User: How can a nanobody grip a mostly helical surface where acids, histidines and polar amides lie among only a few hydrophobic side chains? The target is the ribosomal subunit interface protein from Pseudomonas.

Target sequence: MQVLVNSDNHIDTSSSQASGIREHVQHKLQRFEDHLTRIELHLSDENGHKGGQDKRCQIEARPKGRDPVSVSHQAETLNQAIEGAMDKLGTVLERAVARTRVH

Starting nanobody: QVQLVESGGGLVQAGGSLRLSCAASERTDDFFAMGWFRQAPGKEREFVAAIDLVRGSTDYADSVKGRFTISRDNNKNTISLQMNSLKPEDTAVYYCAARYSSWSSLRRGRADHWGQGTQVTVSS

Folding the sequences together gives this model.
């Protein structure tokens, strides 16, 4: 399972922080590793002025032999946005995996 | 680079209290987890407490449960360890630690940054 982390121009993510995010994603989604080829995070700052829930994480997951699934979450901090998006993705992937097993 | 600086250590009598602080040179919300470890002379560094900076969950070593409380300061650059009912066996150098990834790895001693440590000495 390949994990990619992409940021927009307004997110300053160090190489250590990016590696930590990839490790966190791999750990949190380890139960789906056999069902996925790729996970791609898109991190952004949605606020033109400061404050509020201005950090966004969009996640696209690519199940083996199926259409991609996508979720997103906004929060006050980047890590909160990541964690919220991961929770949504977990729910979506559990349902998608259950549907394939009916065959 | 990121620096973690501990403060609040010192000498205290058994049964007393201390509050440790760890200041980070960057905002603590850049980490998924922070925590405290300690090392007594001649012993391996051991886990004391951790806080999940996203969900707010905390975890403690059995030897300190009910006596120590880890918390995040409102200014977001500091975590603290309130240590109550101190015992001579709590004597150690206490280290702050931070991690960009899952806090379960922090309990196992994996950290991306370590502080230099602050001495806590509990006399009988």
């Amino acid at each position: 399972m390949q994990v990619l982390v992409n940021s927009d121009n307004h997110i300053d993510t160090s190489s250590s922080q990016a590696s930590g995010i990839r490790e966190h994603v791999q750990h949190k989604l380890q139960r789906f590793e056999d069902h996925l080829t790729r996970i791609e995070l898109h991190l952004s700052d949605e606020n033109g002025h400061k404050g509020g829930q201005d950090k966004r994480c969009q996640i696209e997951a690519r199940p083996k032999g199926r259409d991609p699934v996508s979720v997103s979450h906004q929060a006050e901090t980047l890590n909160q946005a990541i964690e919220g998006a991961m929770d949504k993705l977990g729910t979506v992937l559990e349902r998608a995996v259950a549907r394939t097993r009916v065959h | 680079q990121v620096q973690l600086v501990e403060s609040g250590g010192g000498l205290v009598q058994a049964g007393g209290s201390l509050r440790l602080s760890c200041a980070a040179s960057e905002r603590t919300d850049d980490f998924f987890a922070m925590g405290w470890f300690r090392q007594a002379p001649g012993k391996e560094r051991e886990f004391v407490a951790a806080i999940d900076l996203v969900r707010g969950s905390t975890d403690y070593a059995d030897s300190v449960k009910g006596r120590f409380t880890i918390s995040r300061d409102n200014n977001k650059n500091t975590i603290s360890l309130q240590m109550n009912s101190l015992k001579p066996e709590d004597t150690a150098v206490y280290y702050c630690a931070a991690r960009y990834s899952s806090w379960s790895s922090l309990r196992r001693g994996r950290a991306d940054h370590w502080g230099q440590g602050t001495q806590v000495t509990v006399s009988s």

Model: It has to match charges and hydrogen bonds while finding places to pack. All structures and outcomes here are computed predictions, not assay measurements. Numbering is sequential along each chain, with no antibody scheme.

Initially, the binder's CDR1 meets target His24, Thr77 and Asn79, and CDR2 covers target Asn79, Gln80, Glu83 and Asp87. CDR3 follows the helix from target Ser16 to His24. Each variant is compared with the incumbent, the best design so far.

User: Does p.Arg55His + p.Tyr100Thr reduce the binder's predicted hold?

Model: Yes, the predicted hold is greatly reduced. In the incumbent, CDR2's Arg55 forms salt bridges with target Glu83 and Asp87, despite nearby target Lys28, and CDR3's Tyr100 rests against target Ser16 and Gln17. The variant has no reliable pose, but shorter, mostly neutral histidine and small threonine seem poor stand-ins.

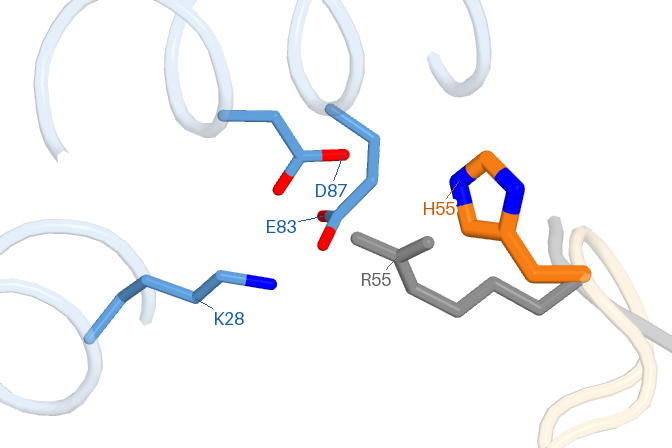
The site of p.Arg55His near target Lys28, Glu83 and Asp87, with the old side chain gray, the new orange and the target blue. Here and below, any dashes link polar atoms that lie close in one sampled model; the text goes by what most predictions agree on, which may be fewer bonds.

User: What's the predicted effect of p.Asp30Asn + p.Ser104Phe on binding?

Model: Positive. Binder position 30 keeps its backbone hydrogen bond to target Asn79. In CDR3, Ser104 only grazes target His27, whereas phenylalanine lies against it. That added contact may help, though either replacement could be responsible. Both carry forward.

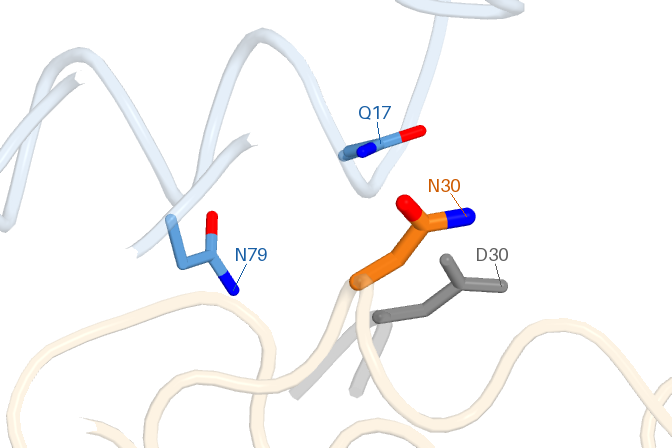
p.Asp30Asn with target Gln17 and Asn79.

User: Does p.Phe32Tyr + p.Val54Gln give better predicted affinity than the incumbent has?

Model: No, far poorer predicted affinity. Binder Phe32 nestles against target His24, Asn79, Ile82 and Glu83, and binder Val54 against target Asn79, Gln80 and Glu83. No dependable pose emerges for the variant. An added hydroxyl or a longer polar chain might disrupt this close fit.

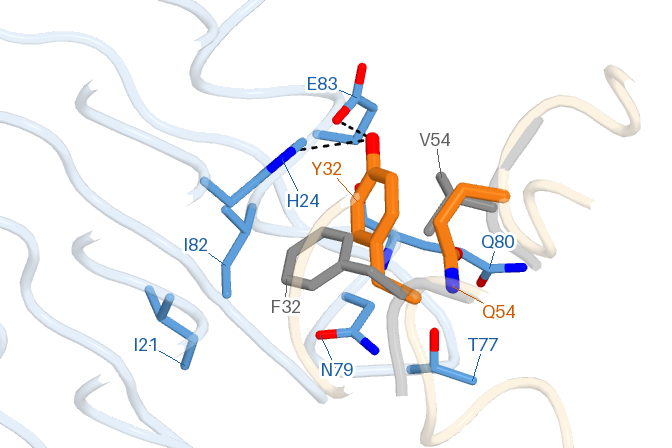
p.Phe32Tyr + p.Val54Gln with target His24, Asn79, Gln80, Ile82 and Glu83.

User: With p.Ser102His + p.Trp103Leu, is the binder expected to become less sticky toward the target?

Model: No, it is expected to become stickier. Binder Ser102 offers a hydrogen bond to target His24, while histidine's ring spans target Glu23, His24 and His27. Neither residue at binder position 103 makes lasting contact, so the broader coverage is the likelier cause. This becomes the incumbent.

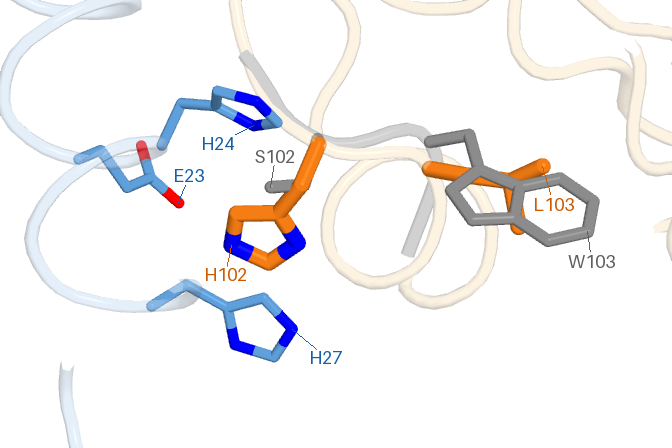
p.Ser102His + p.Trp103Leu with target Glu23, His24 and His27.

User: Is p.Phe31Asp + p.Arg99Lys a predicted gain in affinity?

Model: No, predicted affinity drops sharply. Binder Arg99 forms a salt bridge with target Glu23, which lysine hardly reaches, perhaps for lack of arginine's broad guanidinium group. Binder position 31 keeps its backbone bond to target Asn79, but Asn30 loses its own. New hydrogen bonds from binder Asp29 and Ser101 apparently cannot compensate.

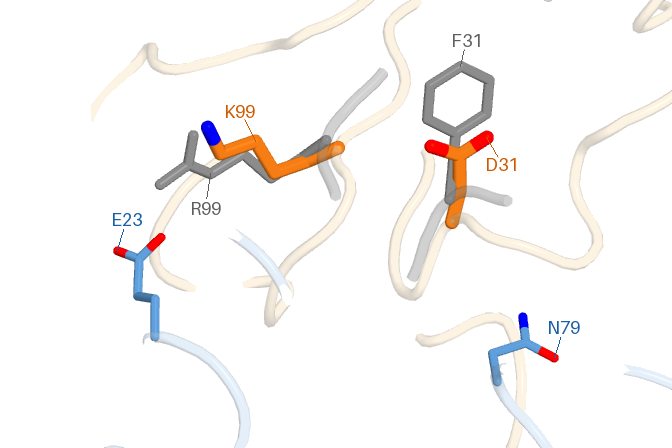
p.Phe31Asp + p.Arg99Lys with target Glu23 and Asn79.

User: Does p.His102Thr + p.Ser105Pro loosen the modelled hold?

Model: Yes, the modelled hold is much looser. Threonine retains target His24 and His27 but gives up Glu23, and proline loses serine's faint contact with that acid. The incumbent's salt bridge from binder Arg110 to target Glu23 also disappears, possibly because proline reshapes CDR3.

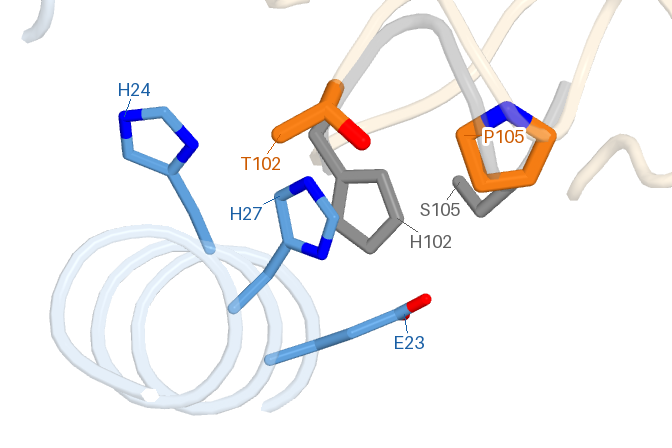
p.His102Thr + p.Ser105Pro with target Glu23, His24 and His27.

User: In brief, how does p.Tyr100Trp + p.His102Leu affect computed binding?

Model: Very negatively. Tryptophan still meets target Ser16 and Gln17, and leucine still meets target Glu23, His24 and His27. However, binder Phe32 loses target Ile82, and binder Ser101 stops pressing on target Glu23. The new shapes may shift the fit, though these contacts hardly explain so large a drop.

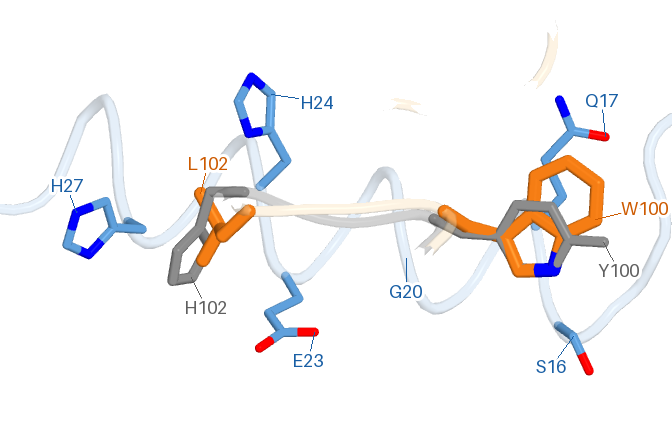
p.Tyr100Trp + p.His102Leu with target Ser16, Gln17, Glu23, His24 and His27.

User: Does p.Arg55Pro + p.Ser105Arg beat the incumbent's predicted affinity?

Model: No, it is predicted to fall far short. Proline abandons the salt bridges to target Glu83 and Asp87. Binder Arg105 gains one to target Glu23, and binder His102 adds a hydrogen bond there, but binder Arg110 loses its bridge. Exchanging partners at one acid seemingly cannot repay losing two others.

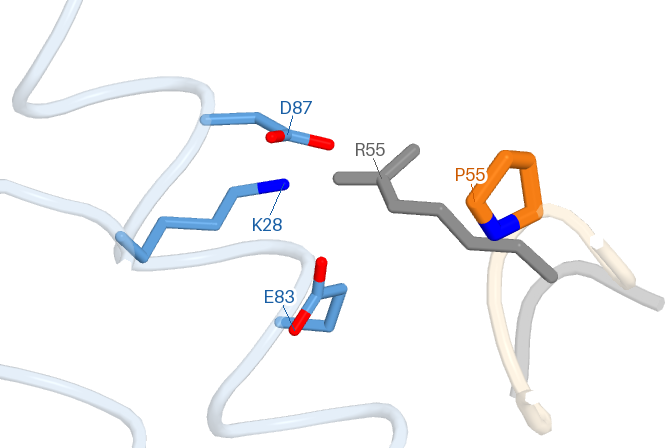
p.Arg55Pro with target Lys28, Glu83 and Asp87.

User: Is the binder predicted to be less sticky with p.Tyr100Glu + p.Phe104Pro?

Model: Yes, much less sticky in the prediction. The replacements remove the rings resting on target Ser16, Gln17 and His27, and the variant cannot be placed reliably. Glutamate is costly to strip of water and proline constrains the loop, so either could be responsible.

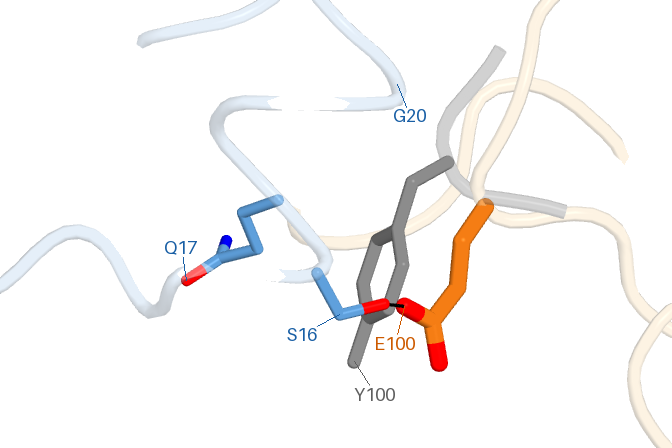
p.Tyr100Glu with target Ser16, Gln17 and Gly20.

User: Does p.Val54Ser + p.Arg99Lys count as a computed affinity gain?

Model: No, computed affinity falls steeply. Serine only brushes target Asn79, Gln80 and Glu83, where valine fits closely. Lysine again loses the bridge to target Glu23, as does binder Arg110, and binder Asp52 now sits near the like-charged target Glu83. New contacts from binder Phe32 and Ser105 seem insufficient.

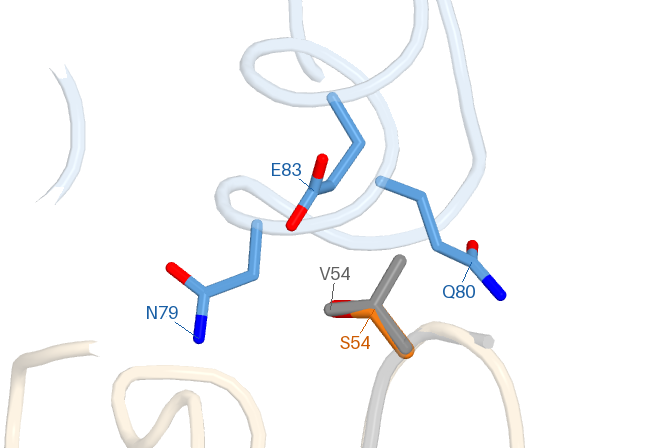
p.Val54Ser with target Asn79, Gln80 and Glu83.

User: Does p.His102Glu + p.Phe104Thr weaken the expected hold?

Model: Yes, the expected hold is weaker. Glutamate hydrogen-bonds to target His27 but gives up histidine's packing on target Glu23 and His24, while threonine leaves His27 altogether. Binder Arg55 and Ser101 also lose packing, and Phe32 trades target Ile82 for Glu83. One new bond probably cannot replace that coverage.

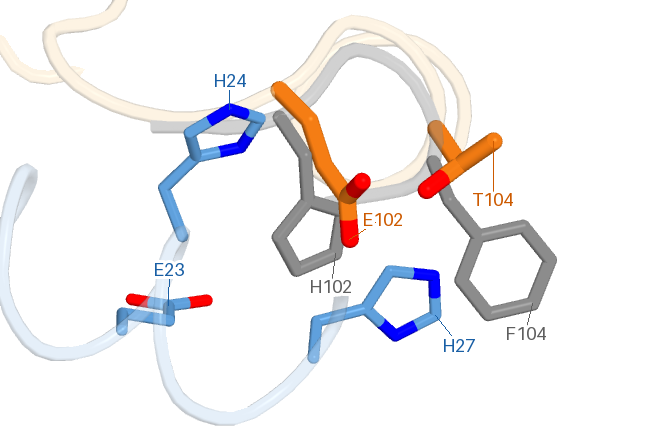
p.His102Glu + p.Phe104Thr with target Glu23, His24 and His27.

User: What's the predicted effect of p.Phe31Leu + p.Phe32Ser on binding?

Model: Strongly negative. Binder Phe31 contacts target Asn79 through its backbone, whereas Phe32 sets its ring against target His24, Asn79 and Ile82. Serine would probably leave a gap there, but without a trustworthy pose that remains an inference.

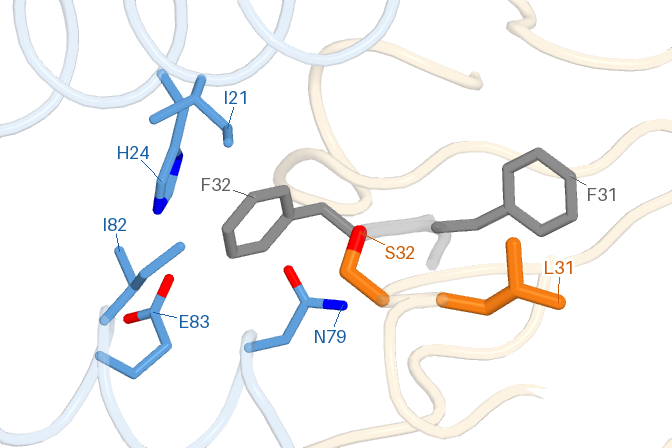
p.Phe31Leu + p.Phe32Ser with target Ile21, His24, Asn79, Ile82 and Glu83.

User: Does p.Arg55Ile + p.Tyr100Asp offer better modelled affinity than the incumbent?

Model: No, much poorer modelled affinity, and the pose is uncertain. Isoleucine cannot form arginine's salt bridges with target Glu83 and Asp87. Aspartate puts a small charged group where tyrosine covers target Ser16 and Gln17. Both may contribute.

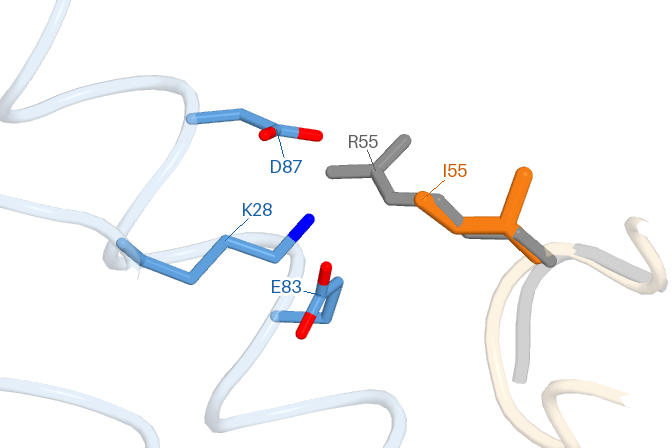
p.Arg55Ile, laid onto the earlier design's pose, with target Lys28, Glu83 and Asp87.

User: With p.Val54Ser + p.Arg55Gly, does the binder lose predicted stickiness?

Model: Yes, it is predicted to lose a great deal. Serine keeps only target Glu83 among valine's partners, and glycine makes no lasting contact in place of arginine's salt bridges. CDR2 appears to lose both packing and charge pairing.

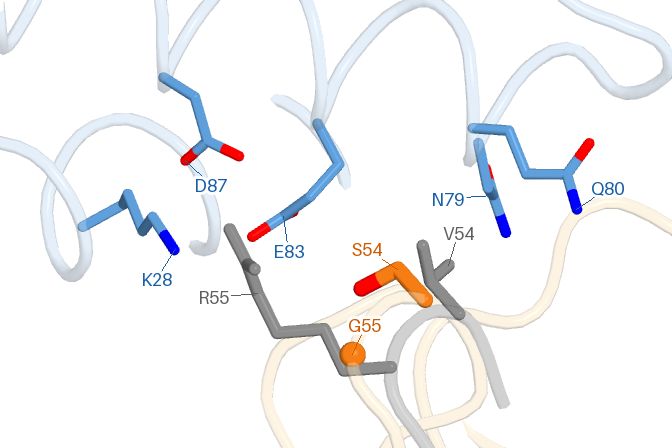
p.Val54Ser + p.Arg55Gly with target Asn79, Gln80, Glu83 and Asp87.

User: Is p.Phe31Ser + p.Tyr100Phe expected to gain affinity?

Model: No, expected affinity declines. Phenylalanine still covers target Ser16 and Gln17, and serine keeps the backbone bond to target Asn79. As with p.Phe31Asp, binder Asn30 loses its bond to that residue while Asp29 gains one. Phe31 may therefore support CDR1's shape, though tyrosine's hydroxyl could also matter.

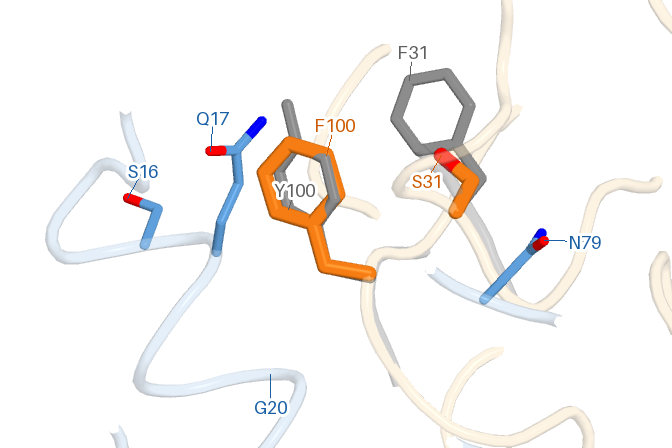
p.Phe31Ser + p.Tyr100Phe with target Ser16, Gln17, Gly20 and Asn79.

User: Does p.Thr28Ile + p.Phe104Glu reduce the computed hold?

Model: No, the computed hold becomes firmer. Binder position 28, in CDR1, makes no lasting contact before or after. At binder position 104, glutamate replaces ring packing with a hydrogen bond to target His27. A carboxylate suits histidine, although an indirect effect of isoleucine remains possible. Both replacements enter the incumbent.

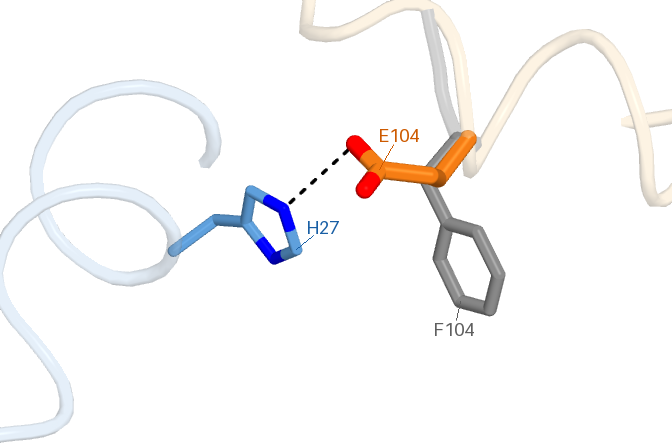
p.Phe104Glu with target His27.

User: How does p.Phe32Leu + p.Tyr100Leu affect modelled binding, in short?

Model: Very negatively. Binder Leu32 keeps target His24 and Asn79 but misses Ile82, while binder Leu100 still meets target Ser16 and Gln17. Flat rings may fit these surfaces better than branched chains do.

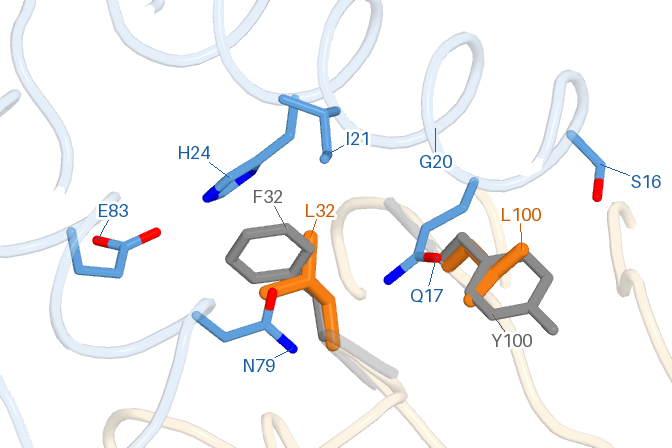
p.Phe32Leu + p.Tyr100Leu with target Ser16, Gln17, His24 and Asn79.

User: Does p.Arg55Ser + p.Ser101Asn improve on the incumbent's predicted affinity?

Model: No, predicted affinity is far poorer. Serine forfeits the bridges to target Glu83 and Asp87. Binder Ser101 hydrogen-bonds to the target backbone at Gly20 and His24, whereas asparagine bonds to His24 but leaves Gly20, perhaps being too bulky. Binder Phe32 also loses target Ile82, and binder Glu104 its bond to target His27.

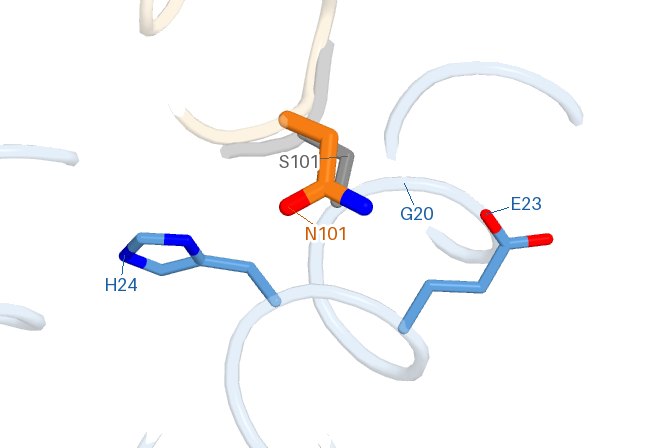
p.Ser101Asn with target Gly20, Glu23 and His24.

User: Which design comes out best overall?

Model: The one carrying p.Thr28Ile + p.Asp30Asn + p.Ser102His + p.Trp103Leu + p.Ser104Glu. It is predicted to bind far better than the start, with a confidently modelled interface.

Final nanobody: QVQLVESGGGLVQAGGSLRLSCAASERIDNFFAMGWFRQAPGKEREFVAAIDLVRGSTDYADSVKGRFTISRDNNKNTISLQMNSLKPEDTAVYYCAARYSHLESLRRGRADHWGQGTQVTVSS

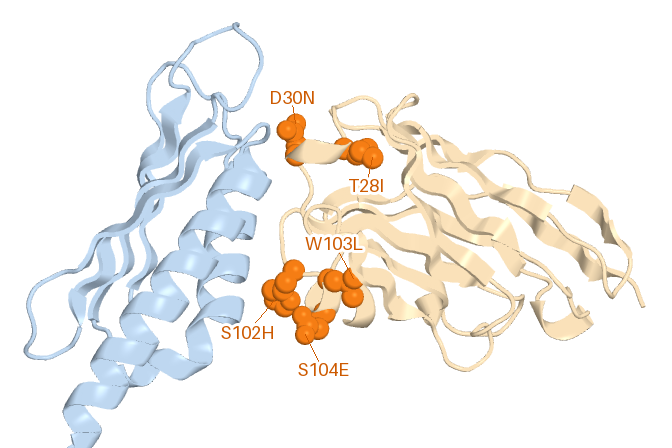
The final complex, with the target pale blue, the binder pale orange and side chains that differ from the start as orange spheres.

User: What does this target want from a binder?

Model: The predictions favor arginines facing its acids: binder Arg55 for target Glu83 and Asp87, and binder Arg99 and Arg110 for target Glu23. They favor close packing from binder Phe32 near target Ile82, Val54 over target Asn79, Gln80 and Glu83, and Tyr100 on target Ser16 and Gln17.

Along the first helix, they favor small Ser101 against the target backbone, His102 across target Glu23, His24 and His27, and a hydrogen-bonding Glu104 for His27. The backbone of binder residues 29 to 31 should stay positioned to bond with target Asn79.

They argue against removing Arg55, substituting lysine for Arg99, replacing the aromatics at 31, 32 and 100, making position 54 polar, or putting proline at 55, 104 or 105. Because every variant pairs two replacements, each individual preference remains an inference.